# Shaping an antibody interface with a bacterial FeoA-like protein

The target is a bacterial ferrous iron transporter FeoA-like domain-containing protein, possibly a single domain of it. The binding site spans helical segments, a patch of β-strands and a glycine-rich loop. The binder is an antibody Fv.

Target sequence: MMRSIPLAMAEVGEKISIQFVAGGRGLQQRLVSMGLNVGSEIEVIGKGAFGPVLITTGDTRLAIGAGMAEKIMVSPLNP

Starting Fv: VH: EVTLKESGPALVKPTQTLTLTCTFSGFSLSASDVGVGWIRQPPGKALEWLANIWGGDVKTYNPSLKNRLTISKDTSKNQVVLTMTNMDPVDTATYYCARLDDYSYAVWGQGTMVTVSS VL: DIQMTQSPSSLSASVGDRVTITCLASEDISKYLAWYQQKPGKAPKLLIYAASSLQSGVPSRFSGSGSGTDYTLTISSLQPEDFATYYCQQQFDAAYTFGGGTKVEIK

Numbering is sequential along each chain and follows no antibody scheme. The prefixes H: and L: mark the binder's heavy and light chains, and unprefixed residues belong to the target. All structures and changes in binding are computed rather than measured. Each design is made from, and compared with, the best so far, called the reference. The starting Fv is the first reference.

## Design 1

L:phenylalanine 92 is changed to tyrosine in CDR-L3. The phenylalanine rests against Gly67, Met68 and Lys71 in a target helix, and its backbone hydrogen-bonds to those of the first two. The mutant is predicted to be affinity-reducing and is set aside. Tyrosine still meets Gly67 and Met68 but loses Lys71 and the hydrogen bonds, while H:Tyr103 gains contact with Gly51. The added hydroxyl may prevent the ring from seating closely.

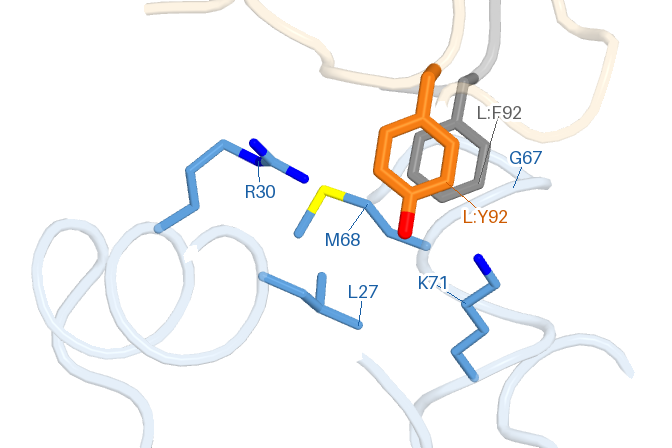
L:phenylalanine 92 (gray) to tyrosine (orange), with target residues Leu27, Arg30, Gly67, Met68 and Lys71 in blue. Only one of the repeated predictions is pictured each time, with dashes for its possible hydrogen bonds; a bond that most other predictions lack is treated as absent in the text.

## Design 2

The same helix contact is altered by changing L:phenylalanine 92 to leucine. Predicted affinity after this substitution is greatly reduced, and the reference stands. The variant cannot be placed reliably on the target, so its contacts are unknown. Hydrophobicity alone seems insufficient here, perhaps because a branched side chain cannot cover the helix as a flat ring does.

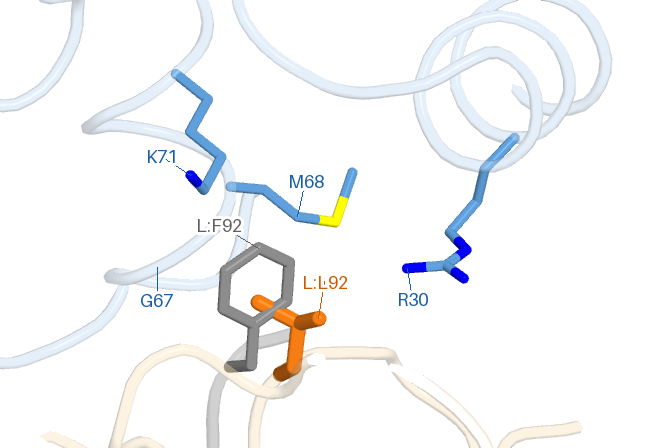
L:phenylalanine 92 to leucine, overlaid on the reference pose beside Arg30, Gly67, Met68 and Lys71.

## Design 3

This design combines H:aspartate 33 to arginine in CDR-H1 with H:glycine 56 to tyrosine in CDR-H2. Neither original residue touches the target consistently. The pair is predicted to give a better binder and becomes the reference. H:Arg33 lies against Lys47 and Gly48, while H:Tyr56 meets Ile45 and hydrogen-bonds through its backbone to Arg61. Removing an acid near Lys47 and extending the interface onto the strands may both help, but their effects are not separated.

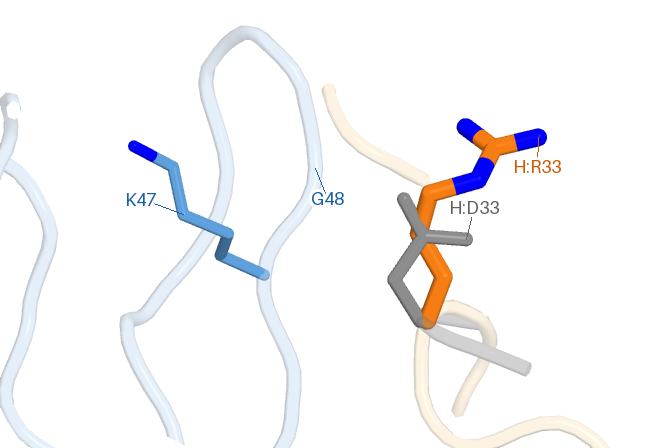
H:aspartate 33 to arginine, with Lys47 and Gly48.

## Design 4

H:arginine 33, which contacts Lys47 and Gly48, is changed to glutamate. The prediction classes this mutant as affinity-reducing, so arginine stays. Glutamate only grazes those residues, although H:Ser32 gains contact with Gly46. An acid might be expected to pair with Lys47, yet no salt bridge appears. The carboxylate may lose some hydration without finding a partner.

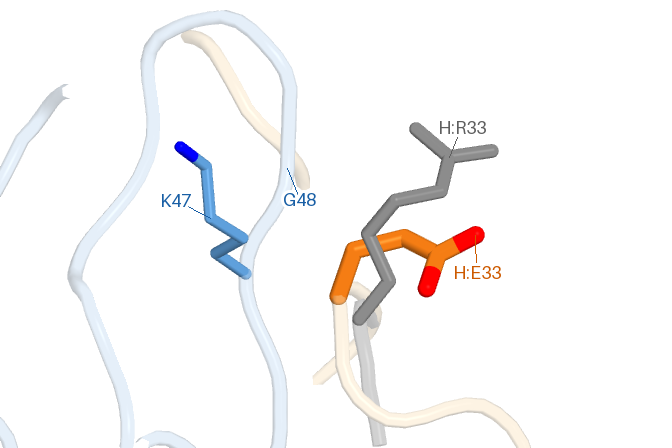
H:arginine 33 to glutamate, with Lys47 and Gly48.

## Design 5

H:threonine 60, a CDR-H2 residue that just brushes Ala63, is changed to tryptophan. Modelled affinity for the target falls, and the substitution is dropped. The tryptophan reaches Met34, but accommodating so large a ring may cost more than that contact returns.

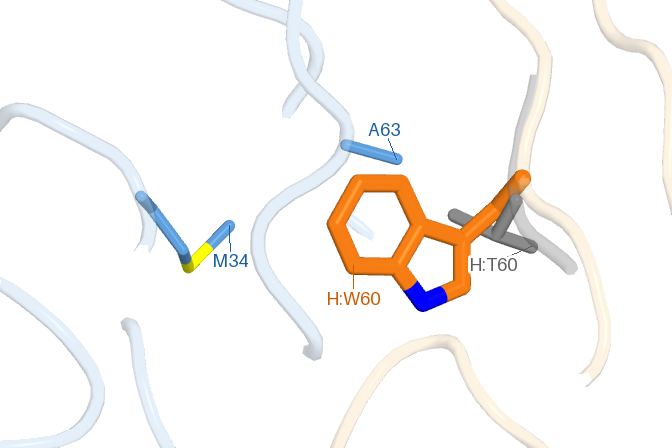
H:threonine 60 to tryptophan, with Met34 and Ala63.

## Design 6

L:glutamine 91, in marginal contact with Ala66 and Gly67, is changed to tyrosine. The result is expected to bind better than the reference and replaces it. Tyrosine touches those residues just as lightly, but neighbouring L:Phe92 gains Leu27 and L:Asp93 loses Met68. The benefit may be indirect, with the ring adjusting how CDR-L3 presents its other side chains.

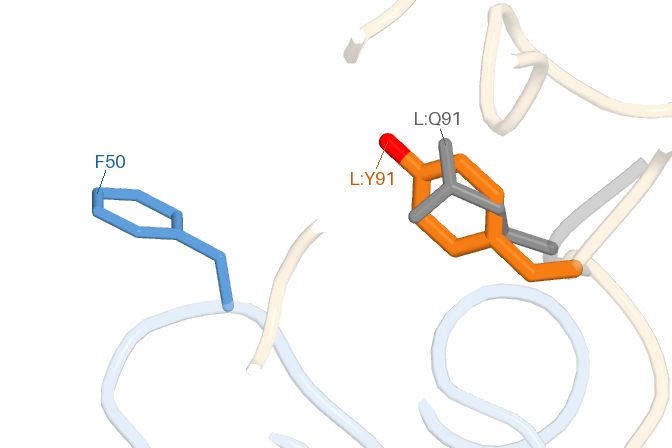
L:glutamine 91 to tyrosine, with Phe50.

## Design 7

H:tyrosine 103 to phenylalanine in CDR-H3 accompanies L:phenylalanine 92 to isoleucine. In the reference, H:Tyr103 leans on Phe50, and L:Phe92 contacts Leu27, Gly67, Met68 and Lys71. This mutant is computed to be strongly affinity-reducing and is discarded. No dependable bound structure emerges. Design 2 makes the loss of the light-chain ring a plausible cause, although the heavy-chain substitution may also contribute.

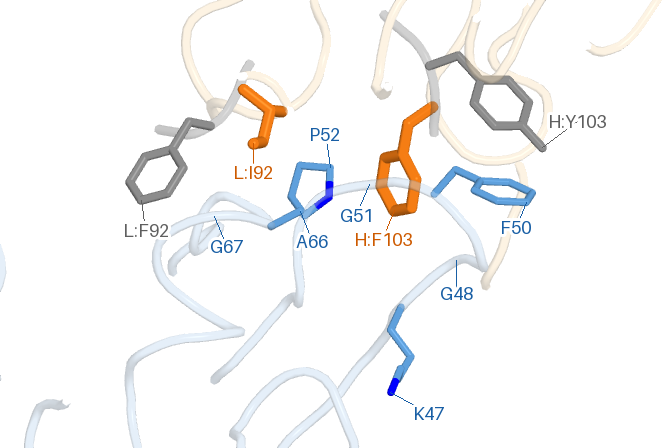
L:phenylalanine 92 to isoleucine and H:tyrosine 103 to phenylalanine, with target residues including Phe50, Gly51, Ala66 and Gly67.

## Design 8

H:tyrosine 105, a CDR-H3 residue without persistent target contact, is changed to leucine. Predicted affinity improves, and this design becomes the reference. Leucine makes no lasting contact either, and H:Trp54 loses its contact with Ala63. The contacts do not explain the gain.

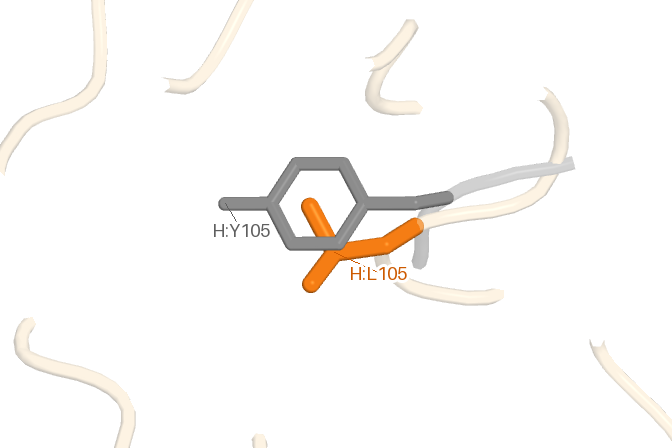
H:tyrosine 105 to leucine, with no target residue near enough to draw.

## Design 9

CDR-H2 receives two substitutions, H:glycine 55 to valine and H:valine 58 to methionine. The glycine skims Leu54, while H:Val58 nestles among Leu54, Arg61, Leu62 and Ala63. The pair is predicted to make a much poorer binder and is not retained. H:Val55 only brushes Lys47, and H:Met58 meets Lys47, Pro52, Val53 and Leu54. H:Arg33 gains Ala49, but H:Trp54 loses Leu54 and H:Tyr56 loses both Ile45 and Arg61. Added bulk at either position may displace the loop from the strands.

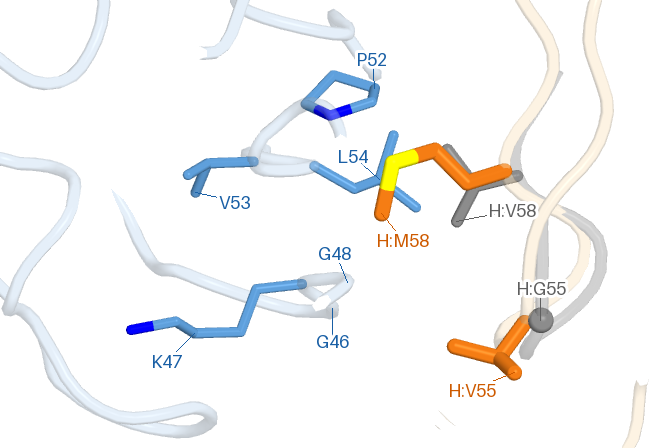
H:glycine 55 to valine and H:valine 58 to methionine, with the reference overlaid on the new pose near Lys47, Pro52, Val53 and Leu54.

## Design 10

Changing L:phenylalanine 92 to glycine removes the side chain lying against Leu27, Gly67, Met68 and Lys71. The predicted class is strongly affinity-reducing, and phenylalanine is kept. Glycine forms backbone hydrogen bonds with Ala66, Gly67 and Met68, but the packing disappears. New polar links join L:Asp28 to Lys71, L:Ser30 to Glu70 and H:Tyr56 to the Ile45 backbone, while H:Asp102 loses its hydrogen bond to Phe50 and its packing against Gly51. The added polar contacts apparently cannot replace the ring.

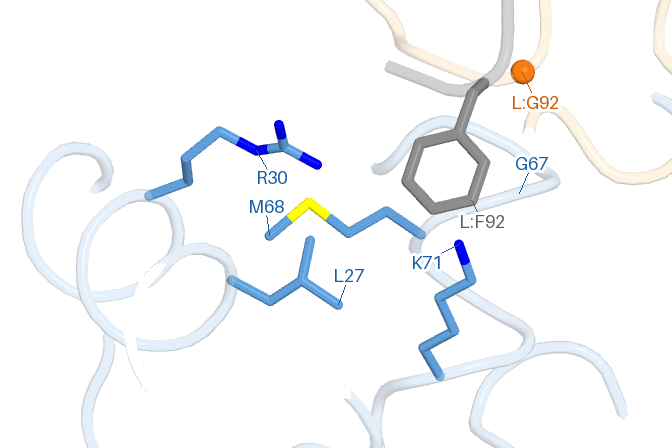
L:phenylalanine 92 to glycine, with Leu27, Arg30, Gly67, Met68 and Lys71.

## Design 11

H:aspartate 102 is changed to leucine in CDR-H3. The aspartate fits against Gly48, Phe50 and Gly51 and hydrogen-bonds to the backbone of Ala49, Phe50 and Gly51. Computed affinity is reduced, leaving the reference in place. Leucine keeps only the Gly48 contact. Although similar in shape, it cannot accept hydrogen bonds, which this loop's exposed backbone probably favors.

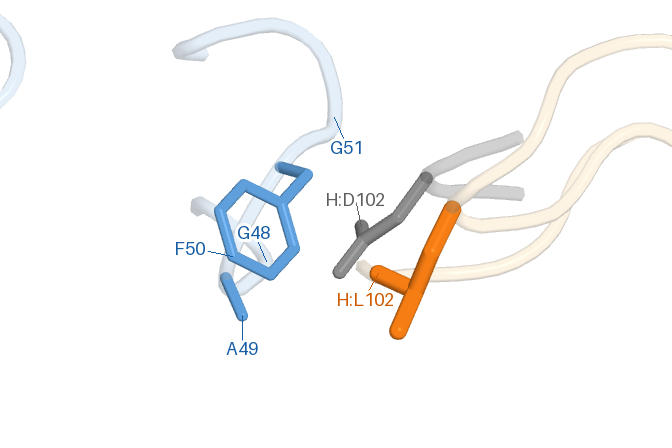
H:aspartate 102 to leucine, with Gly48, Ala49, Phe50 and Gly51.

## Design 12

H:arginine 33 to glycine is paired with H:valine 58 to isoleucine. The arginine now touches Gly48, and the valine contacts Leu54, Arg61, Leu62 and Ala63. The design is expected to be on par with the reference, which is retained. Glycine scarcely reaches Lys47 and Gly48, whereas isoleucine preserves the valine's contacts. H:Tyr56 adds packing against Arg61 and a hydrogen bond to the Ile45 backbone. Arginine appears dispensable, unless the two substitutions offset each other.

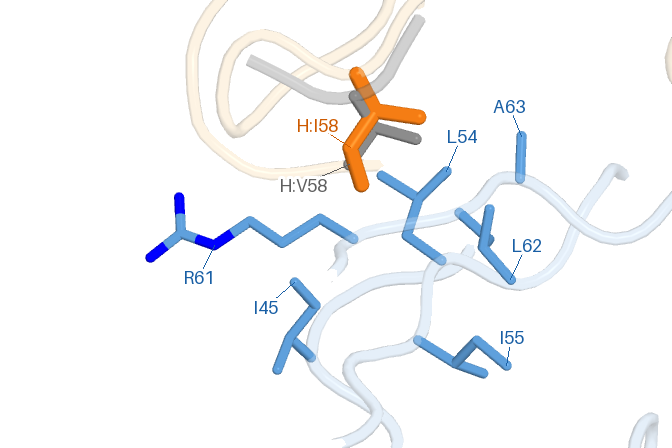
H:valine 58 to isoleucine, with Ile45, Leu54, Ile55, Arg61, Leu62 and Ala63.

## Design 13

H:arginine 33, resting on Gly48, is changed to tyrosine. The mutant is modelled as affinity-neutral and is not carried forward. Tyrosine spreads across Gly46, Lys47, Gly48, Gly51, Pro52 and Leu54 and hydrogen-bonds to the Pro52 backbone, while H:Asp102 loses its packing against Gly51. Together with designs 4 and 12, this suggests that avoiding an acid here matters more than enlarging the contact.

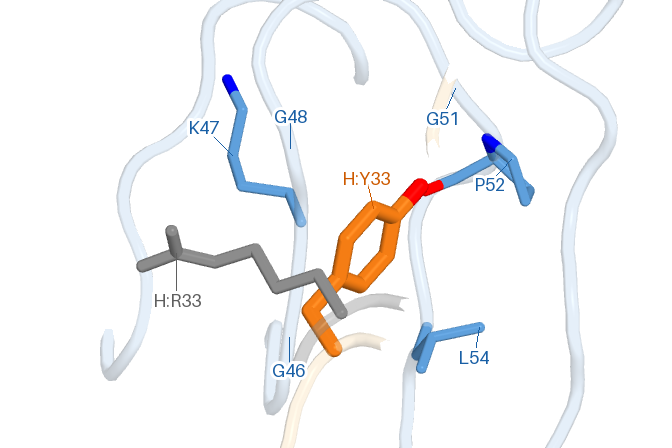
H:arginine 33 to tyrosine, with Gly46, Lys47, Gly48, Gly51, Pro52 and Leu54.

## Design 14

H:tyrosine 56, which touches Ile45 and bonds through its backbone to Arg61, is changed to leucine. Predicted affinity is essentially unchanged, and tyrosine stays. Leucine preserves both interactions, suggesting that a nonpolar surface is enough to complement Ile45.

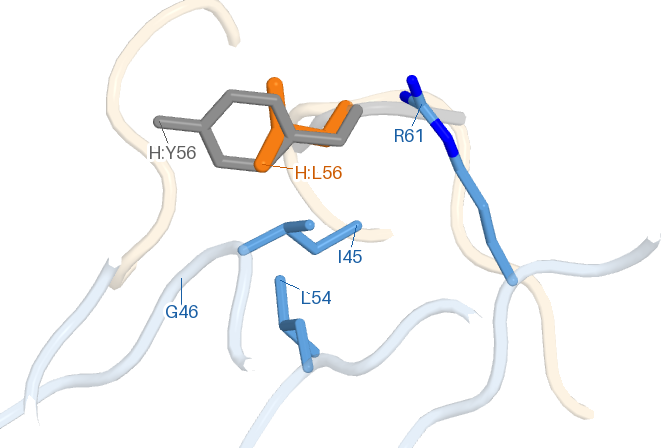
H:tyrosine 56 to leucine, with Ile45, Gly46, Leu54 and Arg61.

## Design 15

L:tyrosine 32 is changed to phenylalanine in CDR-L1. The tyrosine lies against Ala66, Gly67 and Glu70 and hydrogen-bonds to that glutamate. The variant is predicted to bind far more poorly than the reference and is rejected. Its position on the target is uncertain. Because only the hydroxyl is removed, the bond to Glu70 is probably an important anchor.

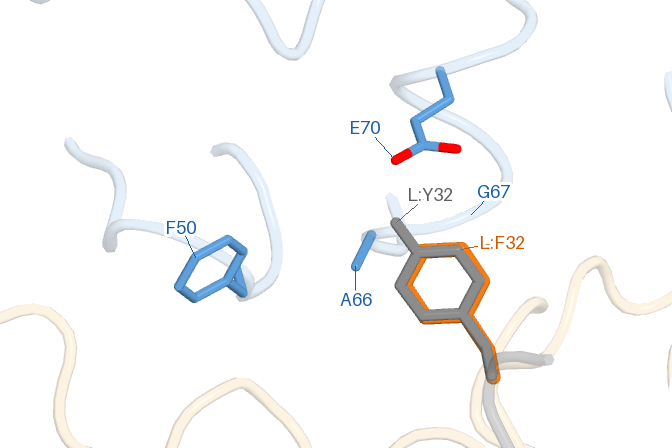
L:tyrosine 32 to phenylalanine, overlaid on the reference pose beside Phe50, Ala66, Gly67 and Glu70.

## Design 16

L:glutamate 27, which forms a salt bridge with Arg30, is changed to leucine. The prediction is affinity-neutral, so the reference holds. Leucine settles against Gly26, and L:Asp93 regains Met68. These contacts may compensate for the lost bridge, particularly as L:Asp93 also pairs with Arg30.

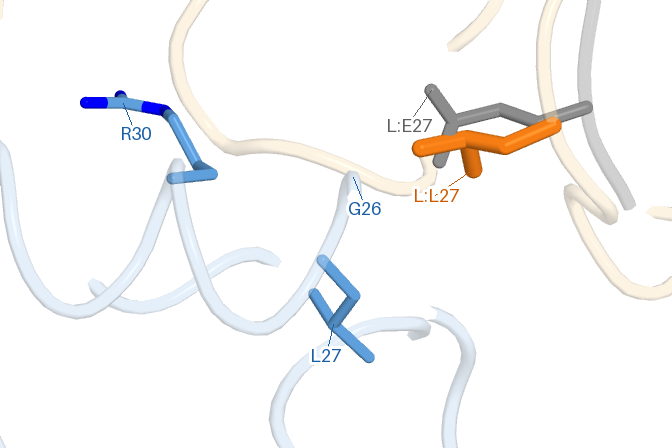
L:glutamate 27 to leucine, with the target's Gly26, Leu27 and Arg30.

## The resulting interface

The best overall is design 8, which is predicted to bind far better than the starting Fv and has a confidently modelled interface. It carries H:aspartate 33 to arginine, H:glycine 56 to tyrosine, L:glutamine 91 to tyrosine and H:tyrosine 105 to leucine.

Final Fv: VH: EVTLKESGPALVKPTQTLTLTCTFSGFSLSASRVGVGWIRQPPGKALEWLANIWGYDVKTYNPSLKNRLTISKDTSKNQVVLTMTNMDPVDTATYYCARLDDYSLAVWGQGTMVTVSS VL: DIQMTQSPSSLSASVGDRVTITCLASEDISKYLAWYQQKPGKAPKLLIYAASSLQSGVPSRFSGSGSGTDYTLTISSLQPEDFATYYCQQYFDAAYTFGGGTKVEIK

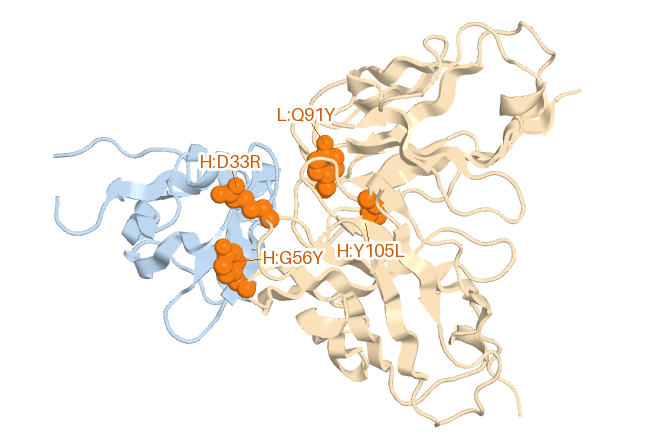
The final complex, with the target pale blue, the binder pale orange and side chains that differ from the start as orange spheres.

## What the target asks of a binder

Against the helices, the predictions favor two specific aromatic residues. L:Phe92 supplies a plain ring for the surface around Gly67 and Met68, and L:Tyr32 supplies a hydroxyl for Glu70. At the glycine-rich loop they favor a hydrogen-bond acceptor, H:Asp102. Along the strands they favor hydrophobic packing, with H:Trp54 joined by tyrosine or leucine at H:56 and valine or isoleucine at H:58. Tyrosine at L:91 and leucine at H:105 are preferred despite making little or no direct contact.

There is more freedom at L:27, which accepts glutamate or leucine, and at H:33, which accepts arginine, tyrosine and apparently glycine. The predictions argue against an acid at H:33, tryptophan at H:60, leucine at H:102 and enlarging H:55 and H:58 together. They also disfavor every replacement tried for L:Phe92 and L:Tyr32, even when the difference is a single hydroxyl.